# Reshaping a minibinder against a thioredoxin family protein

The starting design was a helical minibinder of 67 residues, modelled against a thioredoxin family protein from Bacteroidota. Nothing here was measured in the lab: the structures and the effects on binding are all computational predictions.

Target sequence: MTFQDYLELFEHIVSGKLTQPPYDETDMLDYTKMNYTRMNRWLKTGQILPALNLAIKNIQQSQVWELITEPWCGDAAHSVPFIYLLSELNPNIHLNIQLRDSGSEIDQYLYHGAKAIPRLIVRNDRQEDIFIWGPRPHDAQQLFLQLKGDNTSYEDLKIQIQHWYNQNKGVMLQEEIMAGLVK

Starting binder sequence: NMTDEEAAREIERLLPKLQANNYTEEEGLRFERLFDRYGEHIIATSGDEAMIEAAKAARRFLYLFLH

Here is the predicted structure of the unmutated complex.
């Protein structure tokens, strides 16, 4: 689907126009409402690194950006908006959204055996994978592993990961994408 | 090949271990695979409310805390 289709799906879920699983459960719906707010904030206020803006604008060949995500995913709420903003910088980039649980390629892009999202697959004009990113920026993943190793409650773990994303403001995600694209 | 009841019991056994962060990598992957294969089917088709609630609890934990 397009990013506009994804936004419309997301809006229909949070407004109650769609009640399909898992959004028929109150806890899942409430968390998804927070993700919608987070994503819209980054779409409005997110800053693109000048070096990455330049690198993307210099891409001469067509690329497809396959982005595997779901509205219920908290990590995706902080990553997807930046990936969209980056894709809009160059008409050679074609962003496509795949819903993890609705016919996606996730089984070919497992993270340590798990269906972790978001996953960005960048393909060249020959449909070859040139770069795979996700599910988290390096330091967010290291924080998660540290908190898990410290037996942090899962509620406190969520709070600290959210704080990390709010402080980082999409910087590490963009640095990692730039490193993958320049290869 | 497991029945829905066997899968629900194994999910119920594993979920407290995951919630307490007292599980191995293999147990975590097994829990994810059990939910992937049986979880939505149990929620959609089971006549047993206890099995449905076990699978729903598993889904909430996976989606809210592991992803």
């Amino acid at each position: 689907m397009t990013f506009q289709d994804y936004l419309e799906l997301f809006e229909h879920i949070v407004s109650g126009k769609l009640t399909q699983p898992p959004y028929d459960e109150t806890d899942m719906l409430d968390y998804t409402k927070m993700n919608y707010t987070r994503m819209n904030r980054w779409l409005k206020t997110g800053q693109i690194l000048p070096a990455l803006n330049l690198a993307i604008k210099n891409i001469q060949q067509s690329q497809v950006w396959e982005l595997i995500t779901e509205p219920w995913c908290g990590d995706a709420a902080h990553s997807v908006p930046f990936i969209y903003l980056l894709s809009e910088l160059n008409p050679n980039i074609h962003l496509n959204i795949q819903l993890r649980d609705s016919g996606s390629e996730i089984d070919q892009y497992l993270y340590h055996g798990a269906k972790a999202i978001p996953r960005l697959i960048v393909r060249n004009d020959r449909q070859e994978d040139i770069f795979i990113w996700g599910p988290r920026p390096h330091d967010a993943q290291q924080l998660f592993l540290q908190l898990k190793g410290d037996n942090t409650s899962y509620e406190d773990l969520k709070i600290q990961i959210q704080h990390w994303y709010n402080q980082n403001k999409g910087v590490m995600l963009q640095e990692e994408i730039m490193a993958g694209l320049v290869k | 090949n497991m029945t829905d009841e066997e899968a629900a019991r194994e999910i119920e056994r594993l979920l407290p271990k995951l919630q307490a962060n007292n599980y191995t990598e293999e147990e975590g992957l097994r829990f994810e695979r059990l939910f992937d294969r049986y979880g939505e089917h149990i929620i959609a088709t089971s006549g047993d409310e206890a099995m449905i609630e076990a699978a729903k609890a598993a889904r909430r934990f996976l989606y809210l805390f592991l992803h």

The binder's third helix made much of the contact. Its Lys56, Arg59 and Arg60 faced an acidic target loop carrying Asp24 and Glu25. Further along, binder Tyr63, Leu64 and the terminal His67 covered a largely hydrophobic patch around target Pro22, Met28, Tyr31 and Trp72, while Phe65 rested against a separate target helix. The binder's second helix met the target loop from Gly113 to Lys115, and Asn21 and Tyr23, in a binder loop, held target Lys148.

## Trial 1: Glu32Tyr and Asp36Tyr

The Glu32Tyr and Asp36Tyr variant was predicted to bind the target less tightly than the starting design. Binder Asp36 had formed a salt bridge with target Lys115, and Glu32 had grazed that lysine and Ala114. The variant could not be placed reliably, so its contacts were unknown. Replacing both acids with bulky, neutral rings plausibly left the lysine without a charge partner.

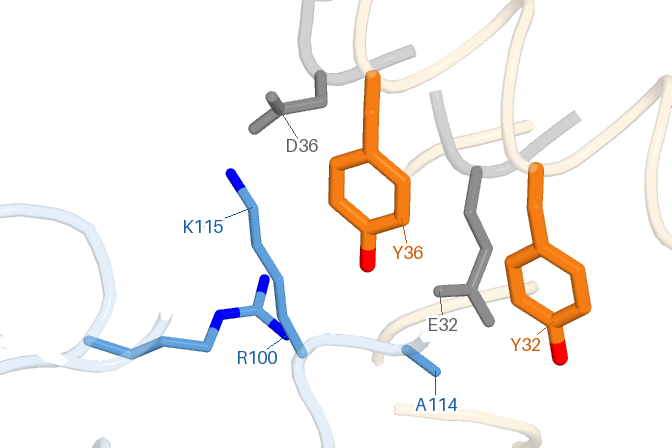
Glu32Tyr and Asp36Tyr near target Arg100, Ala114 and Lys115, with old side chains in gray, new ones in orange and target residues in blue. Each close-up shows one of several predicted models, with close polar atoms joined by dashes; the text goes by what most predictions agree on, which may be fewer bonds.

## Trial 2: Glu40Arg and Arg60Leu

Glu40Arg with Arg60Leu gave a worse predicted binder, with an uncertain position on the target. Binder Glu40 had only brushed target Pro21, whereas Arg60 had lain against Met28 and formed a salt bridge with Glu25. Leucine cannot pair with an acid, which may explain the loss, though the charge reversal at position 40 could also have contributed.

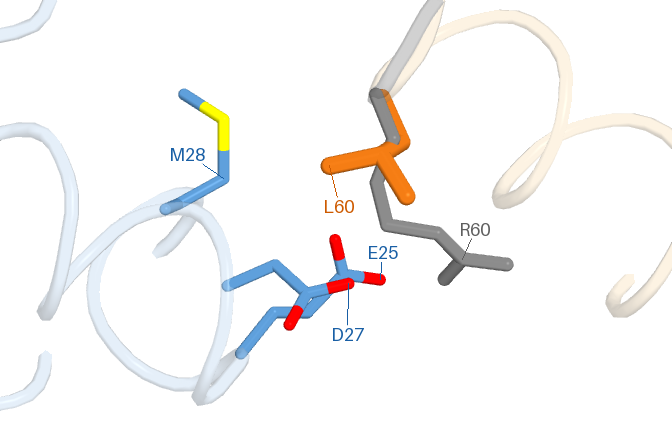
Arg60Leu beside target Glu25, Asp27 and Met28.

## Trial 3: Arg59Lys and Tyr63His

With Arg59Lys and Tyr63His, the modelled interaction was strongly disfavoured, and no dependable pose emerged. Binder Arg59 had bridged target Asp24 and Glu25. Tyr63 had nestled among target Pro22, Met28 and Trp72 while hydrogen bonding to Asp101. Lysine keeps the charge but lacks arginine's broad, forked tip, and histidine is shorter and more polar than tyrosine, so either could have loosened the fit.

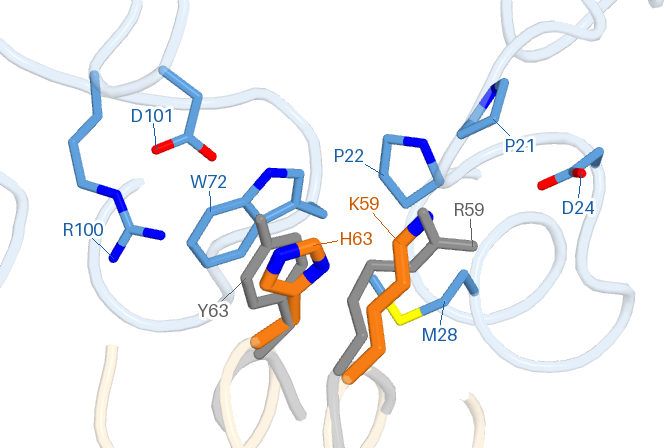
Arg59Lys and Tyr63His among target Pro21, Pro22, Asp24, Met28, Trp72, Arg100 and Asp101.

## Trial 4: Phe65Tyr

Phe65Tyr greatly weakened predicted binding. Binder Phe65 had rested against target Tyr154, Glu155 and Lys158, and the variant had no trustworthy pose to compare with it. Tyrosine adds only a hydroxyl, and the old contacts did not explain so large an effect.

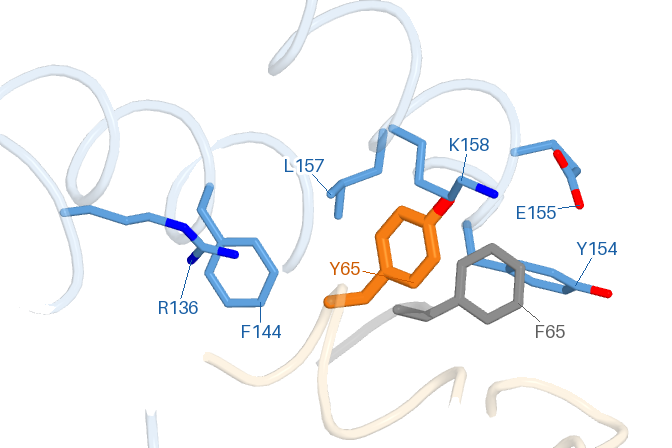
Phe65Tyr, laid onto the earlier design's pose, near target Phe144, Tyr154, Glu155, Leu157 and Lys158.

## Trial 5: Asn21Lys and Arg60Met

With Asn21Lys and Arg60Met, engagement with the target likely faded sharply, and the predicted placement became unreliable. Binder Asn21 had hydrogen bonded to the backbone of target Lys148, so a lysine there might have brought like charges together. Methionine at binder position 60 kept a long, flexible chain but gave up the charge that had paired with target Glu25. The two effects could not be separated.

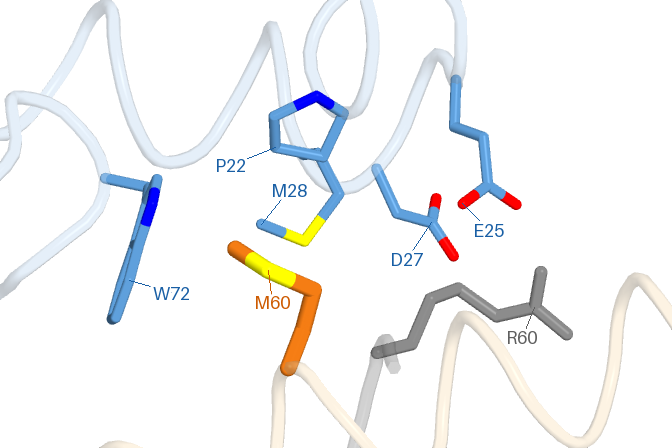
Arg60Met, laid onto the earlier design's pose, near target Pro22, Glu25, Asp27, Met28 and Trp72.

## Trial 6: Asn21Gly and Leu64Phe

The complex with the Asn21Gly and Leu64Phe variant was predicted to be less tight than that of the starting design, still the best design so far. Its pose was unresolved. Glycine removed the binder side chain that had met target Lys148 and may have made the loop floppier. Phenylalanine could also have crowded the spot where binder Leu64 had fitted against target Met28 and Tyr31.

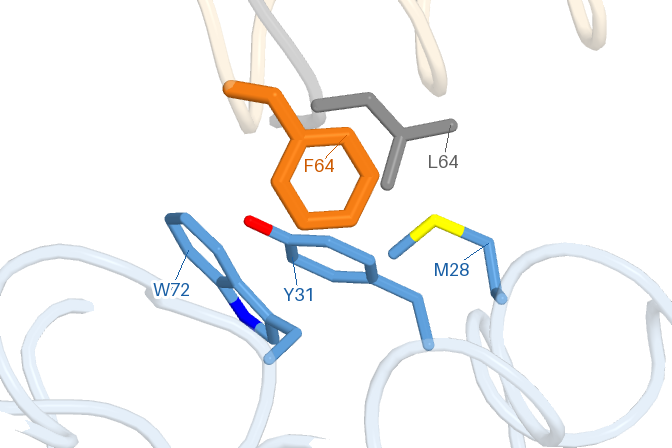
Leu64Phe beside target Met28, Tyr31 and Trp72.

## Trial 7: Tyr23Gln and His67Ser

Tyr23Gln with His67Ser made a worse binder in the prediction, without a convincing placement. Binder Tyr23 had leaned on target Lys148 and hydrogen bonded to it, while His67 had sat against target Trp72 and Ala116. Both substitutions removed a ring, and serine in particular was probably too small to cover the tryptophan.

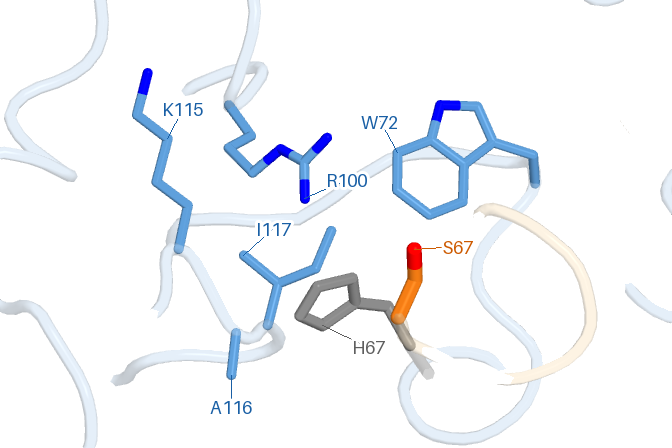
His67Ser near target Trp72, Arg100, Lys115, Ala116 and Ile117.

## Trial 8: Tyr23Gln and His67Tyr

Under Tyr23Gln and His67Tyr, interaction with the target was predicted to be favoured, and this variant became the best design so far. Binder Gln23 lost the hydrogen bond to target Lys148 and only skimmed that residue and Tyr154. Binder Tyr67 kept histidine's contact with target Trp72 and exchanged Ala116 for Arg100 and Lys115.

This variant differed from the previous one only at position 67, so tyrosine outperformed serine there. A broad aromatic ring plausibly suited both the tryptophan and the long, basic side chains beside it. Both substitutions were carried forward.

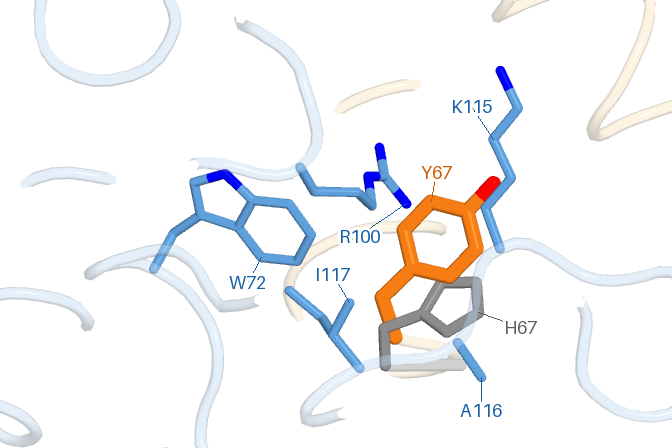
His67Tyr near target Trp72, Arg100, Lys115, Ala116 and Ile117.

## Trial 9: Leu29Gln and Tyr63Val

Leu29Gln and Tyr63Val together severely weakened computed binding and left the pose in doubt. Binder Leu29 had lain against target Gly113, a close contact that a polar glutamine may have suited poorly. Valine at binder position 63 had neither the ring that had met target Pro22, Met28 and Trp72 nor the hydroxyl for Asp101. As in trial 3, the loss of Tyr63 was a likely cause but was not isolated.

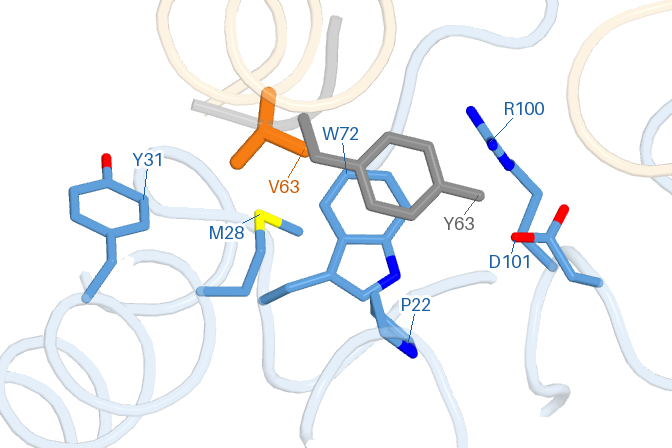
Tyr63Val among target Pro22, Met28, Tyr31, Trp72, Arg100 and Asp101.

## Trial 10: Arg60Asn

The Arg60Asn variant's engagement with the target likely fell away steeply, and no reliable complex was predicted. Short, neutral asparagine could not reproduce the salt bridge from binder Arg60 to target Glu25. This substitution came alone, so the loss belonged to position 60. Together with the leucine and methionine variants, it suggested a need for a long, positively charged side chain.

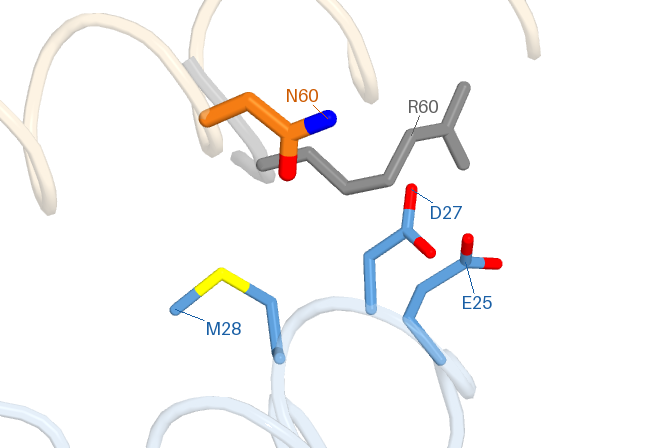
Arg60Asn beside target Glu25, Asp27 and Met28.

## Trial 11: Lys56Arg and Phe65Tyr

The Lys56Arg and Phe65Tyr variant was predicted to bind more tightly than the best design so far, and both substitutions were kept. Binder Arg56 lay against target Glu25 as lysine had, and Tyr65 met the same target Tyr154, Glu155 and Lys158 as phenylalanine had. These unchanged contacts did not explain the gain.

Phe65Tyr alone had fared much worse in trial 4, but it now came with Arg56 and in a binder carrying Gln23 and Tyr67. Its effect may have depended on that context, and neither new substitution could take the credit alone.

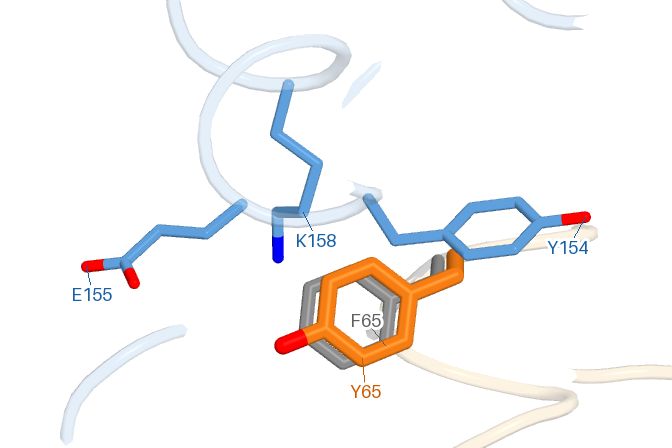
Phe65Tyr against target Tyr154, Glu155 and Lys158.

## Trial 12: Met51Ile

Met51Ile brought essentially no change in predicted binding and was not kept. This position in the binder's third helix made no lasting contact with the target as either residue, which probably explains why one hydrophobic side chain could stand in for another.

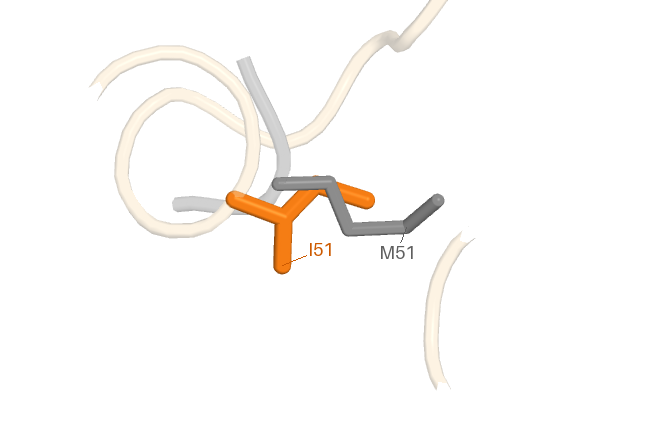
Met51Ile, with no target residue close enough to be drawn.

## Trial 13: Leu29Phe and Arg33Glu

With Leu29Phe and Arg33Glu, the computed interaction was heavily disfavoured, and the binder could not be positioned with confidence. Binder Leu29 had fitted against target Gly113 and Ala114, while Arg33 had only just reached Gly113. Phenylalanine may have been too bulky so near the target's backbone. Alternatively, another acid beside binder Glu32 and Asp36 may have unsettled the second helix.

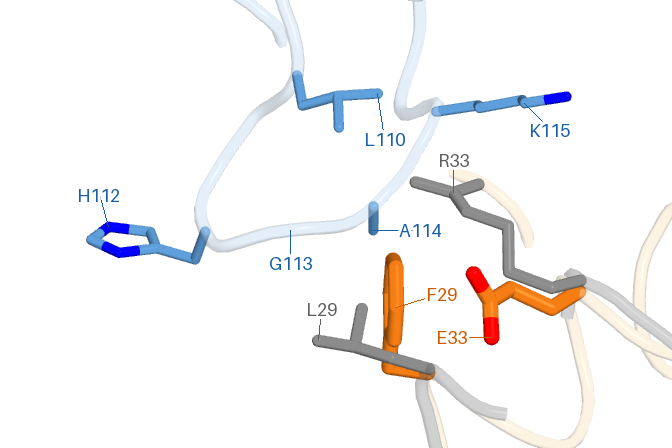
Leu29Phe and Arg33Glu beside target Leu110, His112, Gly113, Ala114 and Lys115.

## Trial 14: Asp36Glu

Asp36Glu weakened predicted binding by a wide margin. Binder Glu36 kept aspartate's salt bridge with target Lys115, but elsewhere the hydrogen bond from binder Tyr63 to target Asp101 disappeared. One reading is that the extra methylene nudged the binder out of position, so that preserving the charge was not enough.

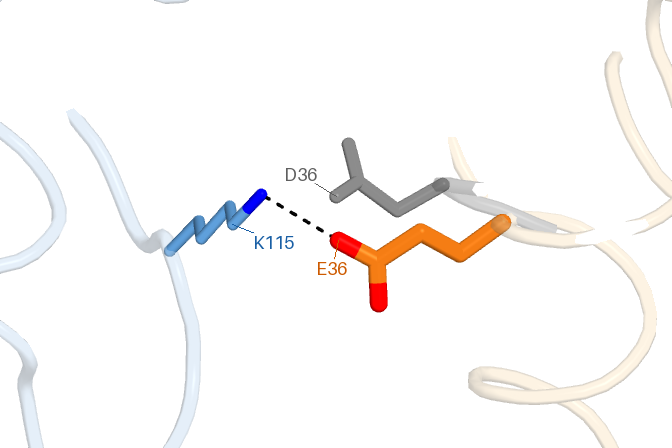
Asp36Glu beside target Lys115.

## Trial 15: Gln23Tyr

With Gln23Tyr, engagement with the target likely intensified, and the substitution was kept. Binder Gln23 had hardly reached target Lys148, whereas the restored tyrosine hydrogen bonded to it again, presumably thanks to its longer, more rigid side chain. This suggested that the gain in trial 8 had come from Tyr67, in spite of Gln23.

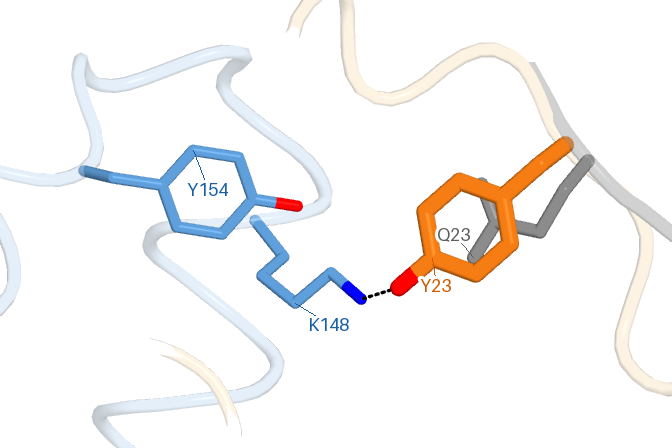
Gln23Tyr near target Lys148 and Tyr154.

## The final design

The variant from trial 15 was the best overall, with a confidently modelled interface and far better predicted binding than the start. It differed from the starting design by Lys56Arg, Phe65Tyr and His67Tyr.

Final binder sequence: NMTDEEAAREIERLLPKLQANNYTEEEGLRFERLFDRYGEHIIATSGDEAMIEAARAARRFLYLYLY

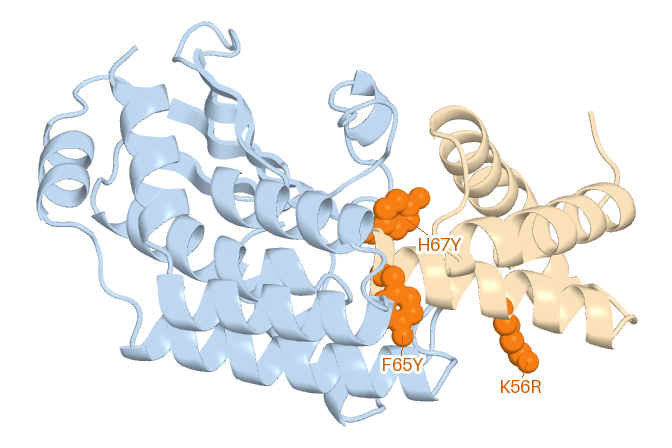
The whole final complex, with the target in pale blue, the binder in pale orange and the side chains that differ from the start as orange spheres.

## What this target wants from a binder

The predictions favour long, basic side chains facing target Asp24 and Glu25. The evidence is firmest for binder Arg60, with Arg56 and Arg59 alongside it in the best design. Around target Trp72 they favour aromatic rings: binder Tyr63, whose hydroxyl reaches target Asp101, and Tyr67, which also meets target Arg100 and Lys115. Binder Tyr65 covers target Tyr154, Glu155 and Lys158, although tyrosine there was part of a gain only in combination.

At the edges, the predictions favour a short acid, binder Asp36, for target Lys115, and hydrogen bonds from binder Tyr23 and Asn21 to target Lys148. Leucines at binder positions 29 and 64 appear to suit their close contacts, though these positions, like 21, 59 and 63, were only changed in pairs.

The substitutions to avoid, on these predictions, are those that remove the charge at binder position 60, lengthen the acid at 36, or put smaller side chains in place of the tyrosines at 23, 63 and 67.